Scientist: The target is an antibiotic biosynthesis monooxygenase from an Actinomycetota bacterium, or possibly one domain of it: MIVSSVYRVNSDDVEEFYSLSKKWLSGLANLPGWISGNVARSVDEVDTWLINQNWVDAGSCRRGLSSSELRPTAFTLAKWMTSDVSTFETLITANTSGVVEFKSDRAFDADTFSLGNNNLDED

The starting nanobody, numbered sequentially along its chain, is: QVQLQESGGGLVQAGGSLRLSCVASGRTDSDFLTVWFRQAPGKERKFVAAILDDLTTYAESVKGRFTISRDNAKNTVHLQMNSLKPEDTAVYYCHSIAFFFLGSYWGKGTQVTVSS

A model of the two together, with the target as the first chain:
């Protein structure tokens, strides 16, 4: 499970954003099902930052991101948030040791959209 | 399944007020970060205000003029917009940054037009 969030942070706020995002990831890293995460600055766009997260599964991700202890810390970042927030099911992971494939945990289209007269399959 | 419906937009003169509403239908546990974004013609979507539990935050350009609030009994988030300026003209989007089962979703937006 991958979480991707893009932030707009002007130069005056960089130290504050860096500190708060580090605190948030440090707290998340202690939770069950955390794999890894990054705070990164774009090399292509000014004032643009990425926070990404890797979790073992959707349940661990939901419980971790819903943690009442960490919610105030996560909220400190909201003022820099863009609309680019997305969550992805991880299907393939590769590193220097090899390639790992994962089965999808759900019938992505069949169970979610069968009752609403909604035939759009956008995600 | 959760759906978001924005309402309360319209045409208003500068200095006027509007109250936007974002109604969530379906099961909601009040554990979601709700964010208002706005998109002016030809511009990217920009942050306006956010609410999580009792915590609120605002873009500097709207601070003191806009107030975000939540009515948990009705699963509704409001954006009270006072002292409106022409530069507040945009489509306003309510977004739930909720992970899992409820998904990440966008309403169609509500148009706010502030005339001089």
């Amino acid at each position: 499970m991958i979480v991707s969030s893009v932030y707009r942070v002007n130069s005056d706020d960089v130290e504050e954003f860096y500190s708060l995002s580090k605190k948030w990831l440090s707290g998340l890293a202690n939770l069950p099902g955390w794999i890894s995460g990054n705070v990164a600055r774009s090399v292509d766009e000014v004032d643009t930052w990425l926070i990404n997260q890797n979790w073992v599964d959707a349940g661990s991700c939901r419980r971790g991101l819903s943690s009442s202890e960490l919610r105030p810390t996560a909220f400190t970042l909201a003022k820099w948030m863009t609309s680019d927030v997305s969550t992805f099911e991880t299907l393939i992971t590769a590193n220097t040791s090899g390639v790992v494939e994962f089965k999808s945990d759900r019938a992505f289209d069949a169970d979610t959209f069968s009752l609403g007269n909604n035939n759009l399959d956008e995600d | 399944q959760v759906q978001l419906q924005e309402s309360g937009g319209g045409l208003v003169q500068a200095g006027g007020s509007l109250r936007l509403s974002c109604v969530a239908s379906g099961r909601t546990d009040s554990d979601f970060l709700t964010v208002w974004f706005r998109q002016a013609p030809g511009k990217e979507r920009k942050f306006v205000a956010a609410i999580l539990d009792d915590l609120t935050t605002y873009a500097e350009s709207v601070k003191g003029r806009f107030t975000i609030s939540r009515d948990n009994a009705k699963n509704t988030v409001h954006l009270q917009m006072n002292s409106l300026k022409p530069e507040d003209t945009a489509v306003y989007y309510c977004h739930s940054i909720a992970f899992f089962f409820l998904g990440s979703y966008w309403g169609k937006g509500t148009q706010v037009t502030v005339s001089s």

Colleague: All structures and mutation effects here are computed predictions, not measurements.

Scientist: The first round is F100→E, in CDR3. What happens?

Colleague: It is predicted to boost binding, and becomes the working design. The phenylalanine lay against target R62, whereas the glutamate only grazes R62 and S66, and binder L102 gains contact with target C61. An acid may suit the neighborhood of an arginine, though no salt bridge appears.

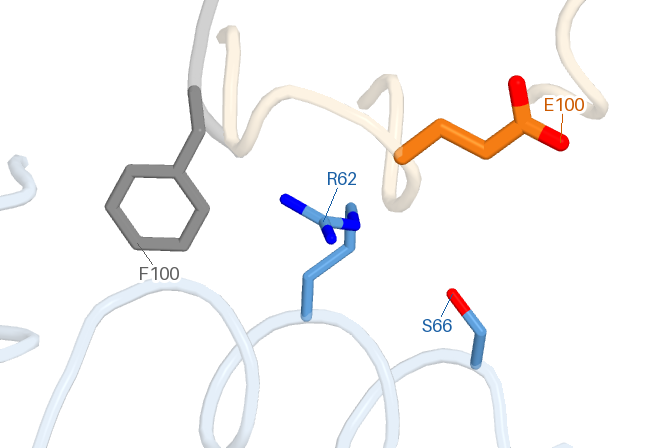
F100→E by target R62 and S66, with the old side chain gray and overlaid on the new pose, the new one orange and target residues blue. These views use one predicted model apiece and draw its polar contacts as dashes; a bond that most other predictions lack is treated as absent in the text.

Scientist: What about L55→F in CDR2?

Colleague: That is expected to be a far weaker binder, so leucine stays. It rests on target P72 and F75, while the variant has no reliable pose. A rigid ring may be too bulky there.

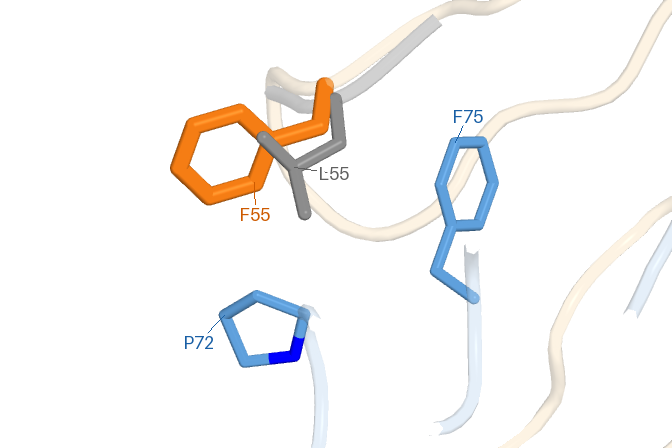
L55→F laid onto the earlier pose, with target P72 and F75.

Scientist: And D31→N + L55→M?

Colleague: The pair is predicted to bind better, and both carry forward. Methionine keeps the contacts with target P72 and F75, perhaps flexing where a ring could not. In CDR1, N31 gives up the aspartate's salt bridge to target R71 and only brushes it. Neither mutation can be credited alone.

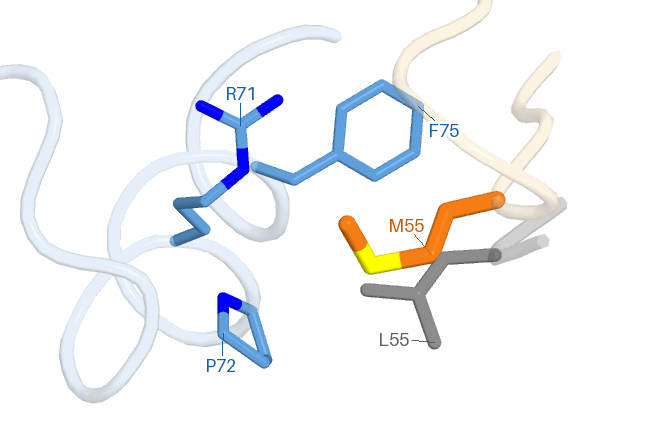
L55→M with target R71, P72 and F75.

Scientist: What does I97→Y do in CDR3?

Colleague: Predicted binding is essentially unchanged, and it is not adopted. Both side chains touch target V85. Binder V35 loses target M81, and binder E100 loses a backbone hydrogen bond to target R62, apparently at little net cost.

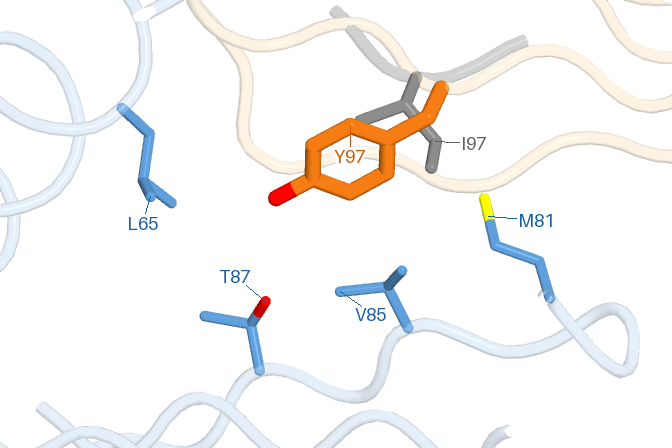
I97→Y with target L65, M81, V85 and T87.

Scientist: How about L33→I in CDR1?

Colleague: This is expected to be a stronger binder, and it joins the working design. Leucine touched target F75 and M81; isoleucine sits against A74, F75 and A78 on one helix. The pose shifts, bringing binder V35 onto target A78 and binder I97 onto M81. Branching nearer the backbone may fit that alanine-rich surface more snugly.

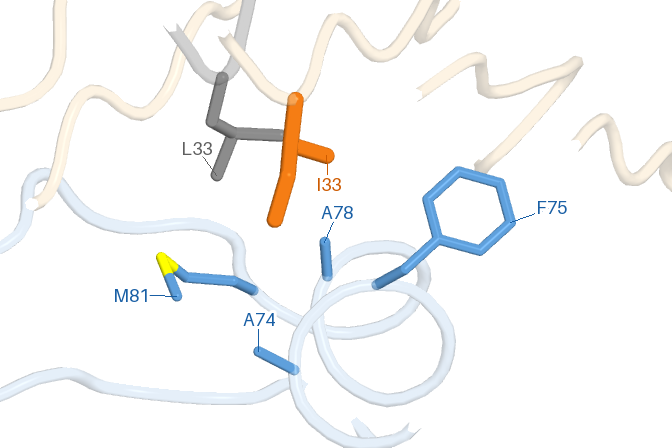
L33→I with target A74, F75, A78 and M81.

Scientist: Then T56→I + I97→Y?

Colleague: Together they are predicted to diminish binding, and both are dropped. CDR2 position 56 only skims target F75 either way. Tyrosine trades the isoleucine's contacts with target A78 and M81 for V85. That trade may be costly in the shifted pose, but T56→I could also contribute.

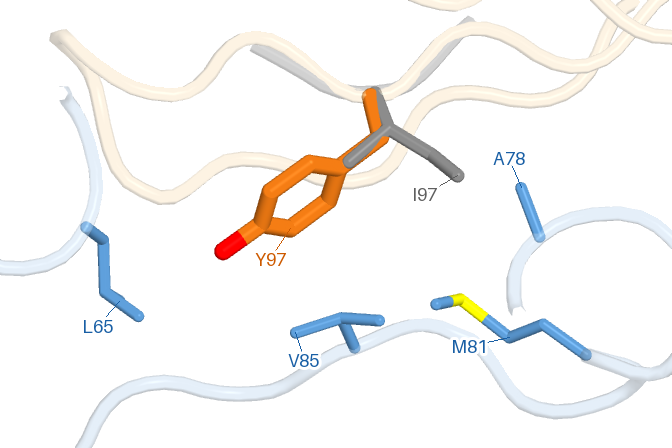
I97→Y with target L65, A78, M81 and V85.

Scientist: What about F99→L in CDR3?

Colleague: It is predicted to bind about as well, so the working design stands. Phenylalanine contacts target L65 and A74, while leucine leans on R71 as the pose moves. Binder E100 and F101 gain target R62, and binder L102 loses C61 and R62. The changes may simply cancel.

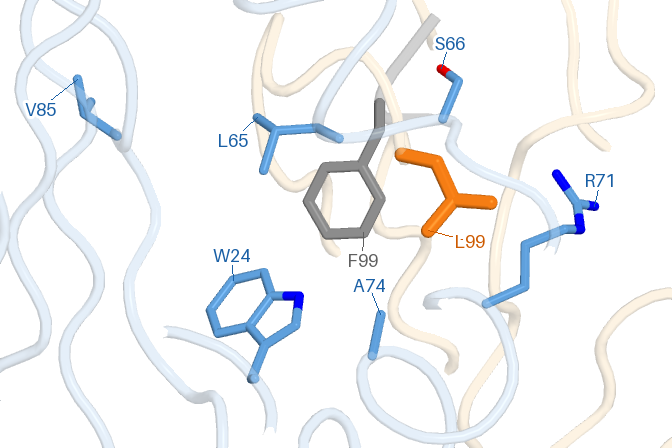
F99→L with target W24, L65, S66, R71, A74 and V85.

Scientist: And I97→Y + L102→V, both in CDR3?

Colleague: Predicted binding is much worse, so neither is kept. Y97 again swaps target A78 and M81 for V85. L102 spans target A58, C61, R62 and T87, but the shorter valine reaches only T87. Lost hydrophobic coverage is a plausible cause, with the blame undivided.

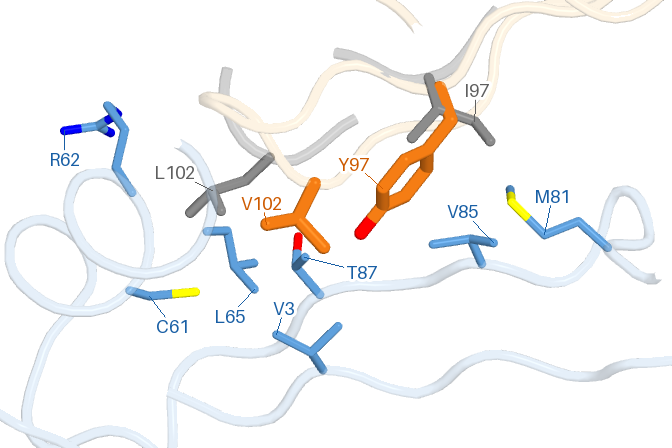
L102→V and I97→Y with target V3, C61, R62, L65, M81, V85 and T87.

Scientist: How does L52→Y fare in CDR2?

Colleague: It leaves predicted binding about level, and leucine remains. Both side chains lie against target R71 and F75, and binder I33 loses target A74. The site seems to accept a ring without rewarding it.

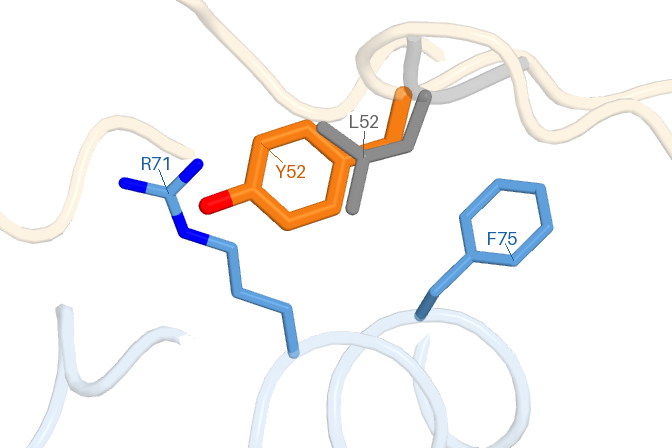
L52→Y with target R71 and F75.

Scientist: What about D29→T + F99→L?

Colleague: The combination is predicted to boost binding and becomes the working design. L99 again moves from target L65 and A74 to R71. Binder F101 picks up target A58 and C61, while binder L102 releases C61, R62 and T87. Since F99→L alone was neutral, D29→T seems to matter, at least alongside it. The contacts don't show why, as this CDR1 position has no lasting contact with the target either way.

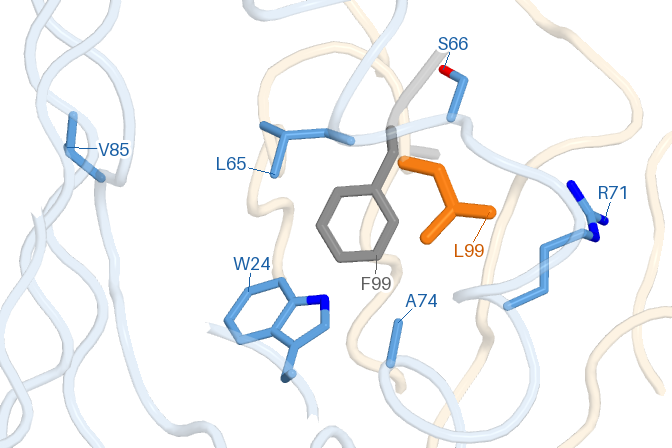
F99→L with target W24, L65, S66, R71, A74 and V85.

Scientist: And D53→R + L99→F?

Colleague: That variant is predicted to bind worse and is set aside. In CDR2, D53 forms a salt bridge with target R71; arginine puts a positive charge beside it instead, and binder N31 loses its hydrogen bond to R71. F99 reaches target W24, L65 and A74. Repulsion is the likely problem, though the reversion at 99 may contribute.

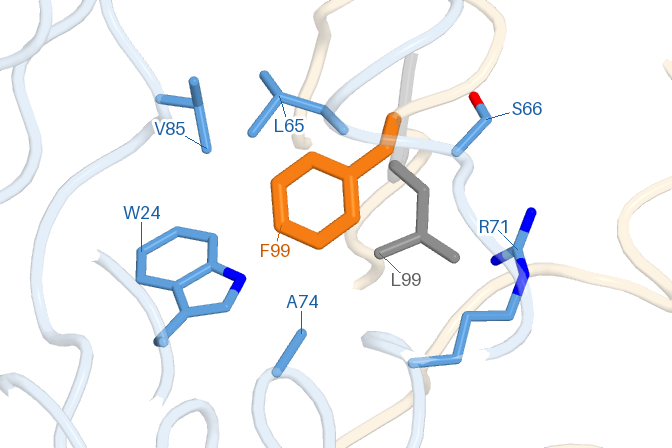
L99→F with target W24, L65, S66, R71, A74 and V85.

Scientist: What does L52→M do?

Colleague: It is expected to make a weaker binder, so L52 stays. Methionine still touches target R71 and F75, but binder L99 loses R71, and binder E100 and F101 lose packing on target R62 and A58. Leucine and tyrosine may brace this region better than a flexible chain does.

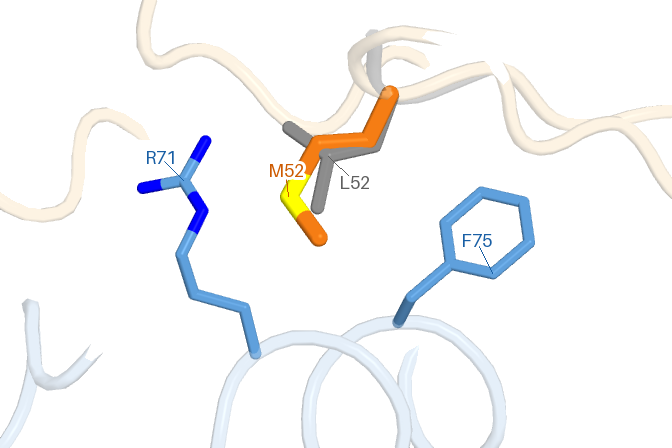
L52→M with target R71 and F75.

Scientist: How about F101→V + S104→I in CDR3?

Colleague: They are predicted to diminish binding and are not retained. Valine keeps the packing and backbone hydrogen bond at target T87, but loses the ring's contacts with A58, C61 and R62. I104 exchanges the serine's hydrogen bond to the target S83 backbone for packing along M81 to D84 and a backbone bond to D84. Those additions evidently don't offset the losses.

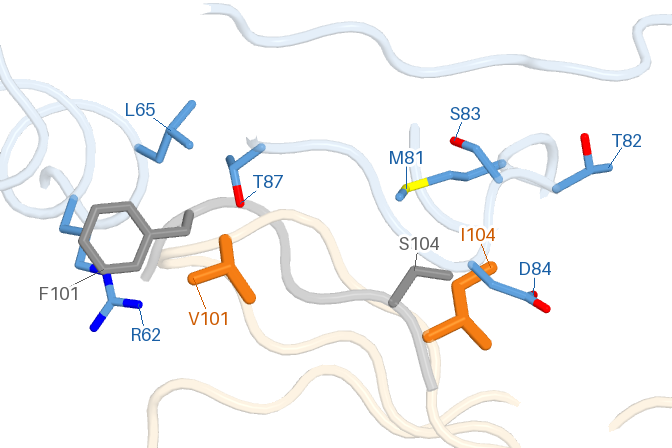
F101→V and S104→I with target R62, L65, M81, T82, S83, D84 and T87.

Scientist: And R27→Y + H95→L?

Colleague: A far weaker binder is expected, and the working design is unchanged. In CDR1, R27 only grazes target F113, and tyrosine makes no consistent contact. In CDR3, H95 rests on target M81 and hydrogen-bonds to its backbone; leucine does neither. That looks like the bigger loss, although it isn't tested alone.

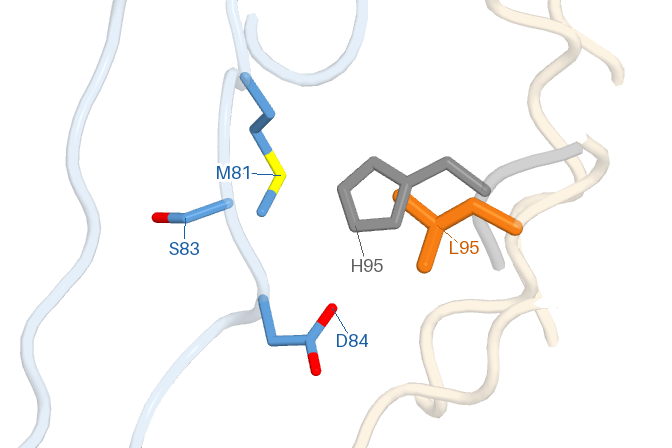
H95→L with target M81, S83 and D84.

Scientist: What about T56→I + F101→P?

Colleague: This pair is predicted to bind worse and is discarded. Position 56 still just skims target F75. Proline loses all of the phenylalanine's contacts, including the backbone hydrogen bond to target T87. It has no amide hydrogen to donate and may also bend the loop, though T56→I can't be cleared.

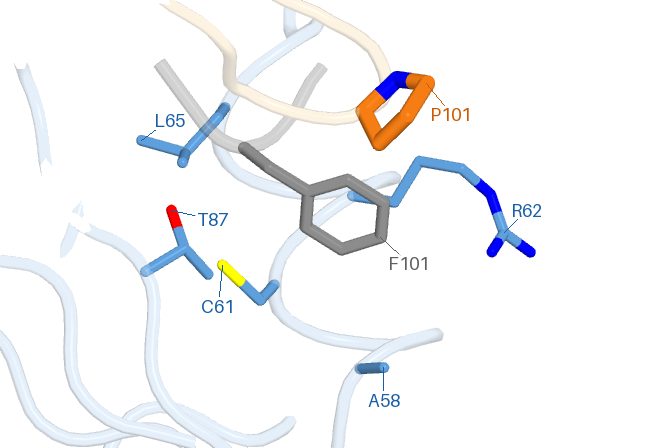
F101→P with target A58, C61, R62, L65 and T87.

Scientist: Then E100→F + F101→Q?

Colleague: They are predicted to diminish binding sharply, so both are left out. F100 lies against target R62, as the glutamate does, but Q101 merely brushes T87, and binder L102 loses target V3. This undoes the first round's gain and puts a polar group on a largely nonpolar patch, so both mutations may hurt.

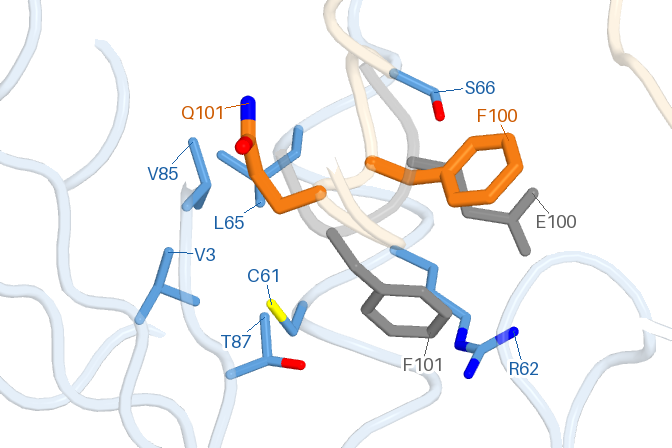
F101→Q and E100→F with target V3, C61, R62, L65, S66, V85 and T87.

Scientist: And I33→N?

Colleague: It is expected to be a much weaker binder, and isoleucine stays. I33 covers target A74, F75 and A78, while the variant yields no dependable pose. An amide there would probably be buried without hydrogen-bond partners.

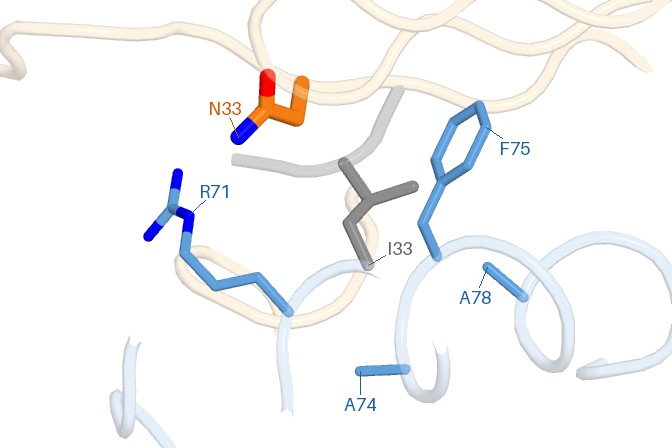
I33→N laid onto the earlier pose, with target R71, A74, F75 and A78.

Scientist: Which design comes out best overall?

Colleague: The one carrying D29→T + D31→N + L33→I + L55→M + F99→L + F100→E. It has a confidently modelled interface and is predicted to bind far better than the start.

Its sequence is: QVQLQESGGGLVQAGGSLRLSCVASGRTTSNFITVWFRQAPGKERKFVAAILDDMTTYAESVKGRFTISRDNAKNTVHLQMNSLKPEDTAVYYCHSIALEFLGSYWGKGTQVTVSS

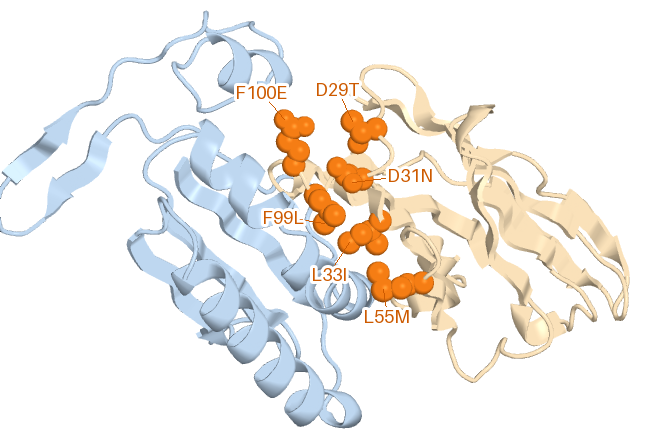
The final complex, with the target pale blue, the binder pale orange and side chains that differ from the start as orange spheres.

Scientist: So what does this target want from a binder?

Colleague: The predictions favor aliphatic side chains over the target helix around F75 and A78: isoleucine at binder positions 33 and 97, leucine at 52, and methionine or leucine at 55. Target R71 suits an acid at binder 53 and accepts a hydrogen bond from N31, while glutamate is favored at binder 100, beside target R62.

In CDR3, they favor a ring at 101 spanning target A58, C61, R62 and T87, and leucine at 102 reaching target V3, W24 and L65. Binder H95 and S104 supply hydrogen bonds to the target backbone at M81 and S83. In the framework, E44 pairs with target R8 and W106 lies on target T82, though neither is varied.

The clearest things to avoid are a polar residue at binder 33, phenylalanine at 55 and methionine at 52. Paired mutations also argue, less cleanly, against positive charge near target R71, tyrosine at binder 97 once I33 is present, shrinking 101 or 102, and losing the histidine at 95.